# Mutations in an antibody Fv designed against a cupin domain-containing protein

The target is a cupin domain-containing protein from Streptomycetaceae.

Target sequence: MEIKDSGPAAGIDLTSFGSHGVRHVSIHRNAGPGTPSGPASPVVAVALMHLAPGGRLGRHQATIPQALTVVAGDGWVSGAEGRAVPITAGQAACWAAGEDHETWTDTGLTAVVVEAAEPHPTGLLGRAPVTEA

Starting Fv, with heavy (HC) and light (LC) chains each numbered sequentially: VH: QVQLQQSGPRLVRPSQTLSLTCAISGDSITNVLFYWSWIRQSPSRGLEWLGRTFAGRITLDDYAVSVKSRITVNPDTSRNQFTLQLNSVTPEDTALYYCARLVYSLFDYYGVFDYWGQGTLVTVSS VL: QSALTQPASVSGSPGQSITISCTGTSSDVGRIGLVSWYQQHPDKAPKVLLYENDERASGVSSRFSGSKSGNTASLTISGLQAEDQADYHCSSYIPGIGHVFGGGTKLTVL

A model of the two together, with the target as the first chain:
Amino acid sequence: MEIKDSGPAAGIDLTSFGSHGVRHVSIHRNAGPGTPSGPASPVVAVALMHLAPGGRLGRHQATIPQALTVVAGDGWVSGAEGRAVPITAGQAACWAAGEDHETWTDTGLTAVVVEAAEPHPTGLLGRAPVTEA
Amino acid sequence: QVQLQQSGPRLVRPSQTLSLTCAISGDSITNVLFYWSWIRQSPSRGLEWLGRTFAGRITLDDYAVSVKSRITVNPDTSRNQFTLQLNSVTPEDTALYYCARLVYSLFDYYGVFDYWGQGTLVTVSS
Amino acid sequence: QSALTQPASVSGSPGQSITISCTGTSSDVGRIGLVSWYQQHPDKAPKVLLYENDERASGVSSRFSGSKSGNTASLTISGLQAEDQADYHCSSYIPGIGHVFGGGTKLTVL
């Protein structure tokens, strides 16, 4: 068993698209140099995004579907309409391929980002818990 | 095996458009894992990235600032190939041109050029 | 001028170890991130050796190793062999500029 650092110090600064106060930590990529042709898994990449207080991941287009799941803190997201929507720990923003989107925070947030060839399962987020009887 | 095969003219006159084609075998240009790039090499500037295209679920292009006003990289999904068009060329555009597959990353902060075409030496002169 | 600086040439004798440096030259912005390294023999396309600073591409000998400290990445070739004589290029991504390559280093095996 090995223990690896996944905090902001393990990441790199994200400055594209006017971003600031964002550290990106790659957790998994489904392809490396020399990867054979053909689809691997529908999951393409998994990363942690650490947004410092006042941090902003600037508006840009999703190349493939992605889900940004907030695991700590709170902030705001927007999609194609550009309207700011509040988001907090336990919630996820799901964007379609081609959708312009943005994430920002006044107080800080940490999120897991999954990019996948297939969209995030519809209805899993925002439905009643399975354990309700 | 992934292979990139280049074609196009080797002599182009000043002020004309340089056009090169890169045909992909052993992979699909629409593979969501990869971008497709053009790179050139000259004795004075070394290796110089020119631009890239993504043609997975959407088409997304990005170009080097030095050529941004003159360059287009076009995917052709029906032929599994992509092209370079560089407008208004001058003798400073004389170089060995390569296409390459770019591995990583949908977060745009890292990339590795893992498969390269054979190279096309393009001379721009009258 | 490249945003990544490499020595123009290095040399070594067979069996020795040599190191090639790659340093970011941007004054205010864009500390270099992850670095990849390419080997290019005369009249051949570059071939990737290392990615993510120190990961070997498939089929690359363990004689090639990499590291990064601060704004400088290093490629080390141990047990130098005649066929290692080639040009070596580093590459990184610099926000606001794009993908960049170092000026290249010519390795001569004596």
């Amino acid at each position: 068993m090995e223990i690896k650092d996944s905090g902001p110090a393990a990441g790199i600064d994200l400055t594209s698209f006017g971003s600031h106060g964002v550290r990106h930590v790659s957790i998994h990529r489904n392809a490396g140099p020399g990867t054979p042709s053909g689809p691997a898994s529908p999951v393409v990449a998994v990363a942690l995004m650490h947004l410092a207080p006042g941090g902003r991941l600037g508006r840009h287009q999703a190349t493939i579907p992605q889900a940004l799941t907030v695991v700590a803190g709170d902030g705001w997201v927007s999609g194609a309409e550009g309207r700011a929507v509040p988001i907090t720990a336990g919630q996820a923003a799901c964007w379609a391929a081609g959708e312009d989107h943005e994430t920002w925070t006044d107080t800080g947030l940490t999120a897991v980002v999954v990019e996948a060839a297939e969209p995030h399962p519809t209805g899993l987020l925002g439905r009643a818990p399975v354990t309700e009887a | 095996q992934v292979q990139l095969q280049q074609s196009g003219p080797r002599l182009v006159r000043p002020s004309q458009t340089l056009s090169l084609t890169c045909a992909i075998s052993g992979d699909s240009i629409t593979n969501v894992l990869f971008y497709w790039s053009w790179i050139r090499q000259s004795p004075s500037r070394g290796l110089e990235w020119l631009g890239r295209t993504f043609a997975g679920r959407i088409t997304l292009d990005d170009y080097a600032v030095s050529v941004k006003s003159r360059i287009t990289v076009n995917p052709d999904t029906s032929r599994n190939q992509f092209t370079l068009q560089l407008n208004s060329v001058t003798p400073e555009d004389t170089a060995l041109y390569y296409c390459a597959r770019l591995v990583y990353s949908l977060f745009d902060y890292y990339g590795v050029f893992d498969y390269w075409g054979q190279g096309t030496l393009v001379t721009v002169s009258s | 001028q490249s945003a990544l600086t490499q020595p123009a040439s290095v040399s070594g004798s067979p069996g020795q170890s040599i190191t090639i440096s790659c340093t970011g030259t941007s004054s205010d912005v864009g500390r270099i991130g992850l670095v990849s390294w390419y080997q290019q023999h005369p009249d051949k396309a570059p071939k990737v050796l290392l990615y993510e600073n120190d990961e070997r591409a498939s089929g690359v000998s363990s004689r090639f190793s990499g590291s990064k400290s601060g704004n400088t990445a290093s490629l080390t070739i141990s047990g130098l062999q005649a066929e290692d004589q080639a040009d070596y290029h580093c590459s990184s991504y610099i926000p606001g500029i794009g993908h960049v390559f170092g000026g290249g280093t010519k390795l001569t095996v004596l």

All structures and binding effects described here are predicted by computation, and none has been measured.

## Trial 1. HC L33T and V112M

The HC mutations L33T and V112M are predicted to strengthen binding, and the mutant becomes the current lead. In CDR-H1, the smaller Thr33 keeps leucine's contact with target Ala31 but no longer reaches Val44. In CDR-H3, Met112 rests on target Pro33, as valine did. These local changes do not explain the gain, which may arise elsewhere: HC Leu60, Leu106 and Phe107 now meet target Thr63, Ser16 and Phe17, respectively.

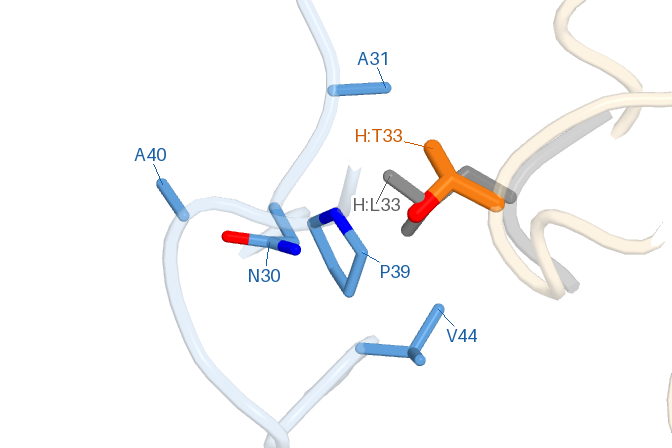
HC L33T near target Asn30, Ala31 and Val44, with the old side chain gray, the new one orange and the target blue. Each close-up shows one of several predicted models, with close polar atoms joined by dashes; a bond that most other predictions lack is treated as absent in the text.

## Trial 2. HC L60T and D108H, LC L34Y

Combining HC L60T and D108H with LC L34Y scores far below the current lead. HC Asp108 in CDR-H3 forms a hydrogen bond to target His24 and a salt bridge to Arg29, and histidine keeps neither. HC Thr60 also loses leucine's contact with target Thr63. Although LC Tyr34 adds packing and hydrogen bonds around target His24 and Ser26, these apparently cannot make up for the losses.

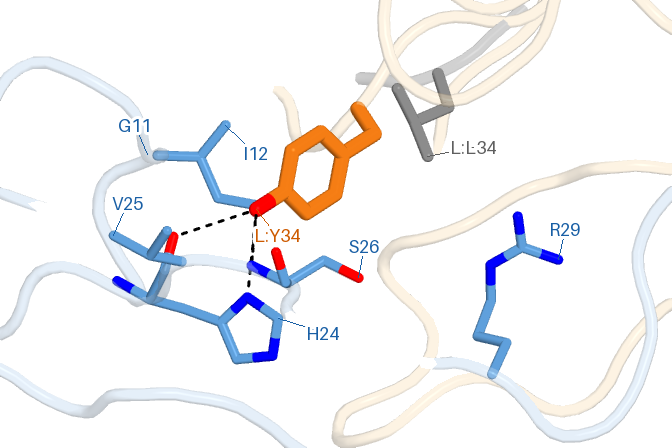
LC L34Y with target Ile12, His24, Ser26 and Arg29.

## Trial 3. HC D27Q, N31Q and L106H

The calculation strongly disfavors HC D27Q, N31Q and L106H together. In CDR-H1, Gln27 stays against target Ser37, while Gln31 gains hydrogen bonds to that serine and the Gly38 backbone. HC His106 trades leucine's packing against target Ser16 and Phe17 for a hydrogen-bonded contact with Glu115. Polar groups must shed water to form such bonds, which may limit their value, but the damage cannot be assigned to one mutation.

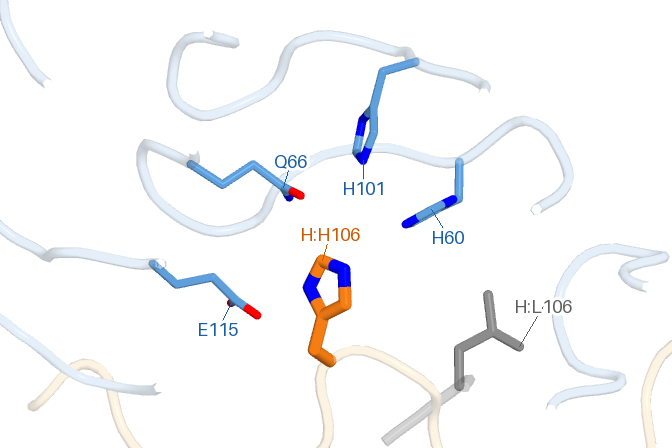
HC L106H near target His60, Gln66 and Glu115, with the old binder overlaid on the new pose.

## Trial 4. HC L106Y and Y109F

HC L106Y with Y109F is predicted to weaken binding. The pose shifts, and HC Tyr106 lies against target His24, Met49, Val113 and Glu115, with a hydrogen bond to Gln66. HC Phe109, lacking a hydroxyl, meets target Phe17 instead of Ile12 and loses the hydrogen bonds to the Asp13 and Thr15 backbone. The HC Asp108 salt bridge also breaks, so the rearrangement may cost more than it returns.

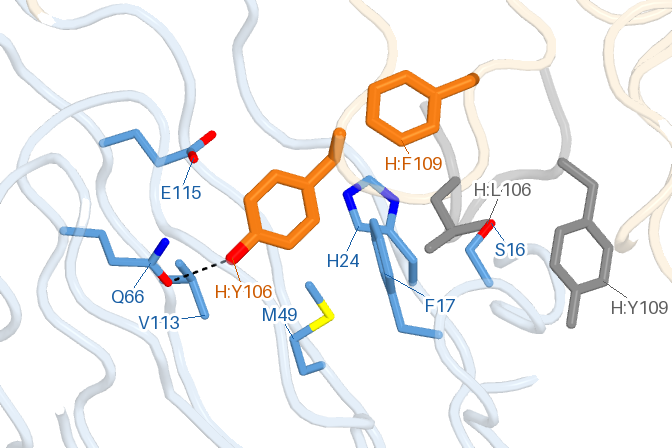
HC L106Y and Y109F near target Phe17, His24 and Met49, with the old binder overlaid on the new pose.

## Trial 5. HC F107L, Y110G and Y115S

A variant carrying HC F107L, Y110G and Y115S is inferior by the score. HC Phe107 sits among target Leu14, Phe17, His24, Met49 and His60, whereas leucine retains only the Met49 packing and a backbone hydrogen bond to His24. HC Gly110 hardly reaches target Arg29, and HC Ser115 lets go of target Gly34. Removing these aromatic rings probably leaves too much of the target uncovered.

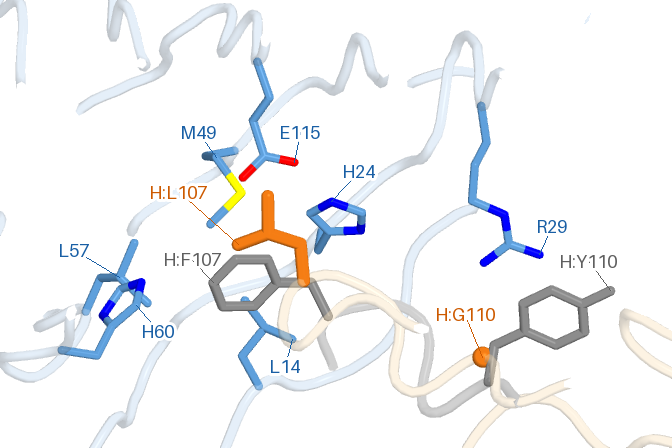
HC F107L and Y110G with target Leu14, His24, Arg29 and Met49.

## Trial 6. HC R57G and Y110E, LC A57P

With HC R57G and Y110E plus LC A57P, the design scores below the current lead. Glycine removes the CDR-H2 side chain that lies along target Ala97 and Glu118. HC Glu110 bonds to target Ser16 instead of covering Arg29, while LC Pro57 keeps alanine's contact with target Pro33. The pose moves and HC Asp108 loses its salt bridge, suggesting that poorer engagement of target Arg29 contributes.

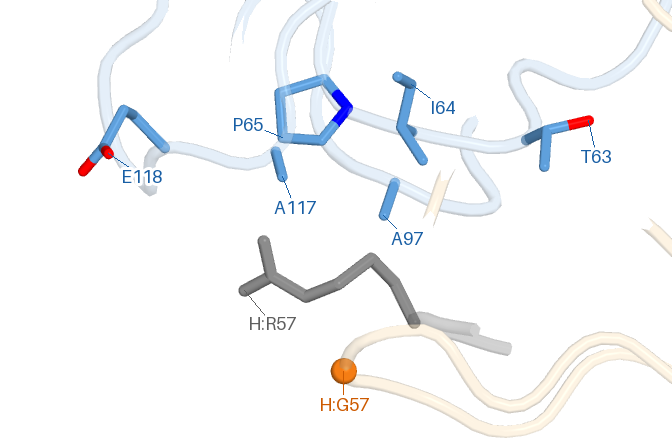
HC R57G with target Ala97, Ala117 and Glu118.

## Trial 7. HC G26Q and F107T

Weaker binding is predicted for HC G26Q with F107T. HC Gly26 only grazes target Ser37, and glutamine finds no lasting partner. HC Thr107 still touches target Leu14 and His24 and adds a hydrogen bond to the latter, but it gives up Phe17, Met49 and His60. A small polar side chain seems a poor substitute for a ring in these largely nonpolar and aromatic surroundings.

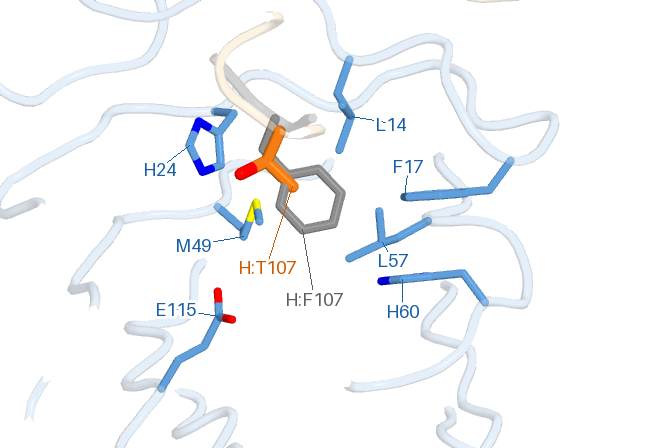
HC F107T with target Leu14, Phe17, His24, Met49 and His60.

## Trial 8. HC L106Y, LC Y51F

Pairing HC L106Y with LC Y51F is disfavored by the calculation. HC Tyr106 exchanges leucine's contacts for target Leu14, His24 and Glu115, while HC Phe107 leaves target Phe17 and the HC Asp108 salt bridge is lost. In the LC framework, Phe51 keeps target Pro33 but loses Gly32. Either the rearranged loop or the missing LC hydroxyl could be responsible.

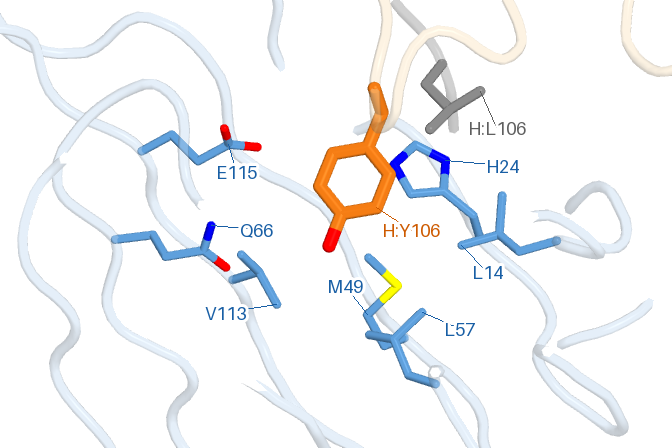
HC L106Y with target Leu14, His24 and Glu115.

## Trial 9. HC L60F and R101G

HC L60F and R101G together are predicted to weaken binding greatly. HC Phe60 touches target Thr63, as leucine does. Glycine at HC position 101, however, removes arginine's hydrogen bond to the target Thr35 backbone. The pose shifts, and HC Thr33 and Arg57 part from target Ala31 and Ala97. Arginine at the base of CDR-H3 may therefore help to hold the Fv in place.

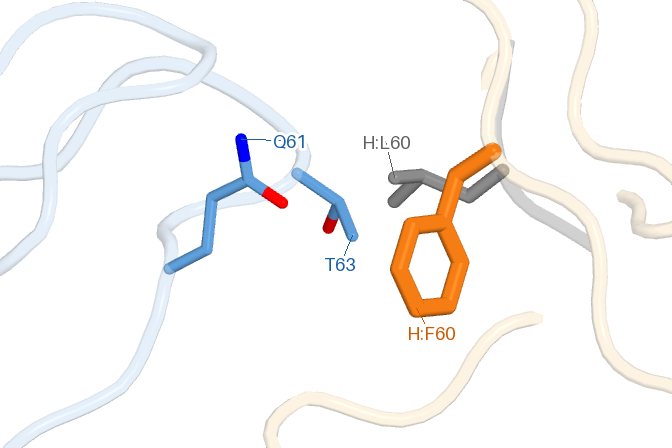
HC L60F with target Gln61 and Thr63.

## Trial 10. HC L60R, V103P and L106Y

The combination of HC L60R, V103P and L106Y scores above the current lead and replaces it. HC Arg60 leaves target Thr63 for Gln61 and a salt bridge with Asp100. HC Pro103 only brushes target Ala31, where valine packed. HC Tyr106 settles among target Leu14, His24, Met49 and Glu115 and bonds to His60, while HC Tyr104 gains target Thr63, Ile64 and Glu115.

The gain comes although HC Asp108 loses its salt bridge and HC Phe107 leaves target His24 and Met49. Since L106Y also appears in two disfavored variants, its value probably depends on the accompanying mutations. Here, proline may restrain the loop in a suitable shape.

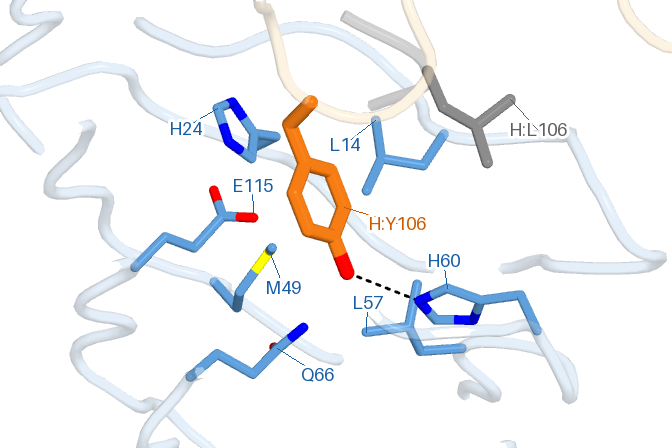
HC L106Y near target Leu14, His24, Met49 and His60, with the old binder overlaid on the new pose.

## Trial 11. HC Y110L and M112V

HC Y110L with the reversion M112V is superior by the score, and both pass into the current lead. HC Tyr110 spanned target Ile12, His24, Ser26 and Arg29, whereas leucine touches only Arg29. Its neighbor HC Tyr109 leaves target residues 14 to 16 to lie against His24 and bond to Arg29, so the smaller residue may help by making room for it. HC Val112 keeps the contact with target Pro33.

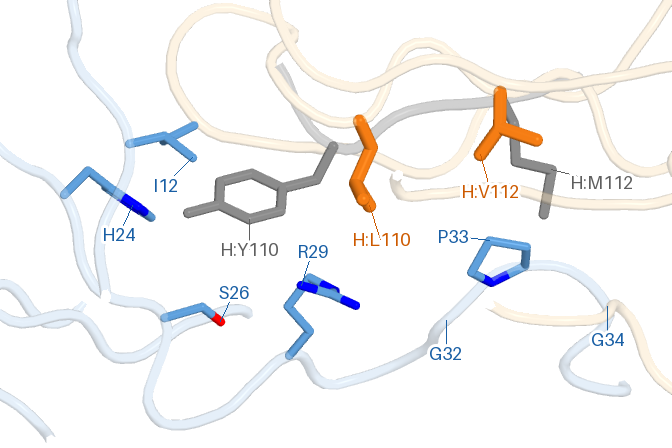
HC Y110L and M112V with target Ile12, His24, Arg29 and Pro33.

## Trial 12. HC Y106T and Y109E

Introducing HC Y106T and Y109E gives a design that scores far below the current lead. HC Thr106 bonds to target Glu115 but loses tyrosine's contacts with Leu14, His24, Met49, Leu57 and His60. HC Glu109 forms a salt bridge with target Arg29 while releasing His24. The new charge pair appears insufficient to replace the packing of two rings.

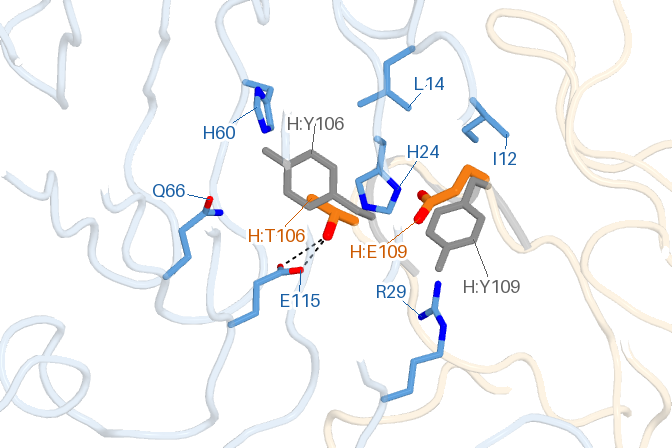
HC Y106T and Y109E with target His24, Arg29, His60 and Glu115.

## Trial 13. HC L110Y, LC Y51L

The calculation disfavors HC L110Y combined with LC Y51L. The restored HC Tyr110 recovers its broad contacts, including a hydrogen bond to target His24, but HC Tyr109 loses its hold on target His24 and Arg29. LC Leu51 still meets target Pro33. This mirrors trial 11 and suggests that the adjacent tyrosines compete for one surface, although neither trial changes HC position 110 alone.

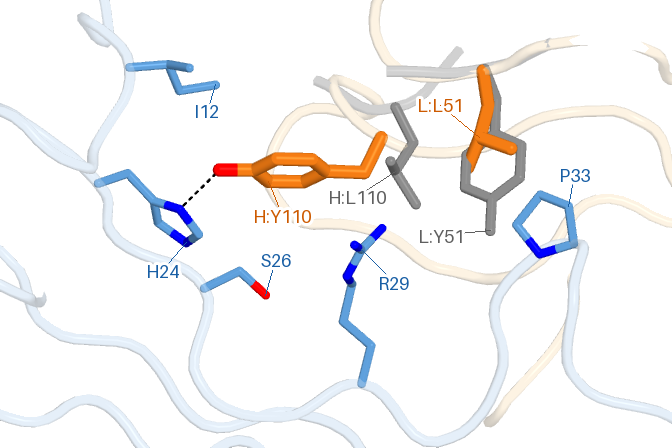
HC L110Y and LC Y51L with target His24, Arg29 and Pro33.

## Trial 14. HC Y106N and Y109D

Much weaker binding is predicted for HC Y106N with Y109D. Of tyrosine's partners, HC Asn106 retains only target Glu115. HC Asp109 stays beside target Ile12 and bonds to His24 instead of Arg29. As in trial 12, short polar side chains seem unable to fill the space the rings occupy, and added contacts from HC Ile58 do not rescue the design.

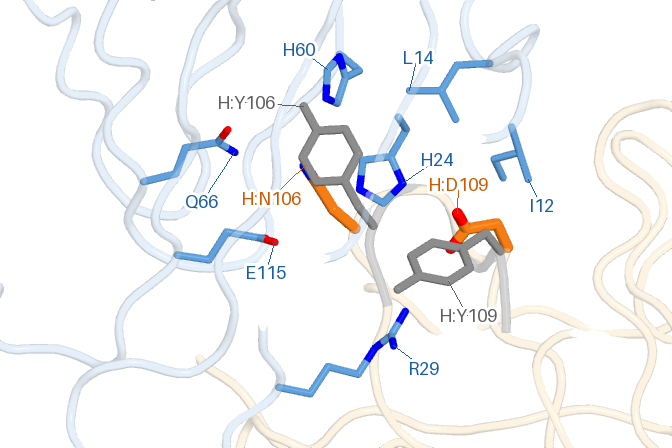
HC Y106N and Y109D with target Ile12, His24, Arg29 and Glu115.

## Trial 15. HC Y109E, LC E52Q

HC Y109E together with LC E52Q is inferior to the current lead by the score. HC Glu109 turns from target Ile12, His24 and Arg29 to form hydrogen bonds with Thr15 and Ser16. Neutral LC Gln52, in CDR-L2, cannot keep glutamate's salt bridge to target Arg29. That arginine thus loses polar partners on both chains, a plausible cause of the decline.

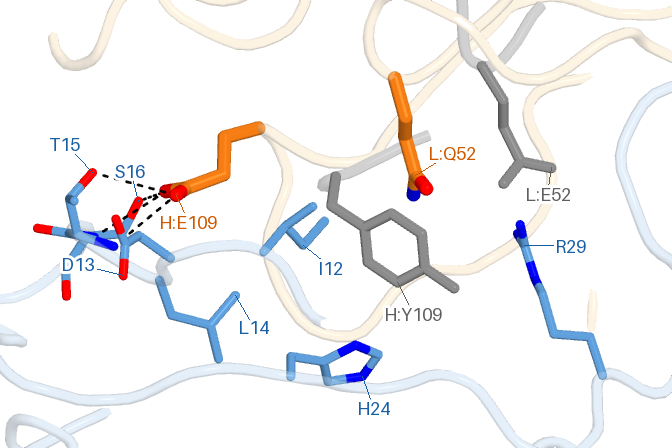
HC Y109E and LC E52Q with target Thr15, Ser16, His24 and Arg29.

## Trial 16. HC F107S, LC R31E and P95L

The set of HC F107S, LC R31E and LC P95L is strongly disfavored by the calculation. HC Ser107 keeps target Phe17 but loses Leu14, Ser16, Leu57 and His60. In CDR-L1, Glu31 replaces an arginine without a stable target partner and brings negative charge near target Asp13. LC Leu95 preserves proline's contact with target Ser16. Lost packing and charge repulsion may compound each other.

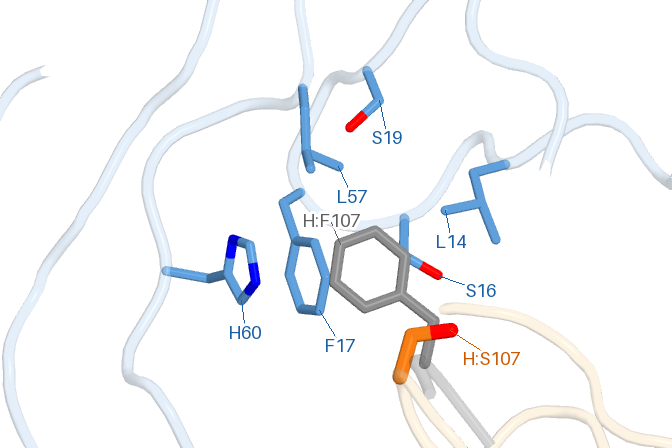
HC F107S with target Leu14, Phe17, Leu57 and His60.

## Trial 17. HC F54Y and P103V

HC F54Y with the reversion P103V scores below the current lead. In CDR-H2, Tyr54 keeps target Thr63 but loses Ile64, a nonpolar neighbor that may suit phenylalanine better. HC Val103 touches target Pro33, just as proline does. Elsewhere, the hydrogen bond from HC Thr33 to target Asn30 and the LC Glu52 salt bridge disappear, so the cost may extend beyond the mutated sites.

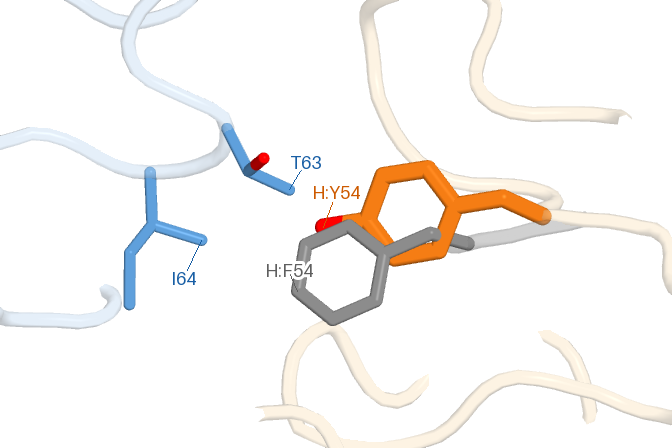
HC F54Y with target Thr63 and Ile64.

## The resulting design and what the predictions favor

The best design is that of trial 11, which scores far above the start and carries HC L33T, L60R, V103P, L106Y and Y110L with an unchanged LC. Its interface is predicted with confidence.

Final sequence: VH: QVQLQQSGPRLVRPSQTLSLTCAISGDSITNVTFYWSWIRQSPSRGLEWLGRTFAGRITRDDYAVSVKSRITVNPDTSRNQFTLQLNSVTPEDTALYYCARLPYSYFDYLGVFDYWGQGTLVTVSS VL: QSALTQPASVSGSPGQSITISCTGTSSDVGRIGLVSWYQQHPDKAPKVLLYENDERASGVSSRFSGSKSGNTASLTISGLQAEDQADYHCSSYIPGIGHVFGGGTKLTVL

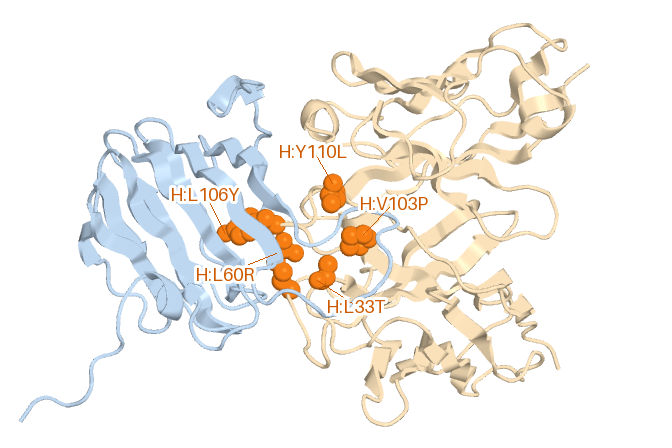
The final complex, with the target pale blue, the binder pale orange and side chains that differ from the start as orange spheres.

Because every trial combines mutations, preferences at single positions are inferences. The predictions chiefly favor an aromatic CDR-H3. HC Tyr106 lies among target Leu14, His24, Met49 and Leu57 and bonds to His60, though it is favored only in designs that also carry HC Arg60 and Pro103. HC Phe107 covers target Leu14, Phe17 and Leu57, HC Tyr104 bonds to target Glu115, and HC Tyr109 spans target Ile12, His24 and Arg29, apparently helped by the smaller leucine at HC position 110.

Around this center, the favored design keeps an acidic LC Glu52 opposite target Arg29, a nonpolar HC Phe54 against target Ile64, and a small polar HC Thr33 beside target Asn30. HC Arg101, Asp114 and Tyr115 supply hydrogen bonds to the target backbone at Gly34 and Thr35.

The predictions disfavor designs with small or polar replacements for the rings at HC positions 106, 107 and 109, glycine in place of HC Arg57 or Arg101, or an added acid at LC position 31 near target Asp13. In these models, a new hydrogen bond or salt bridge seldom repays the loss of a well-packed ring.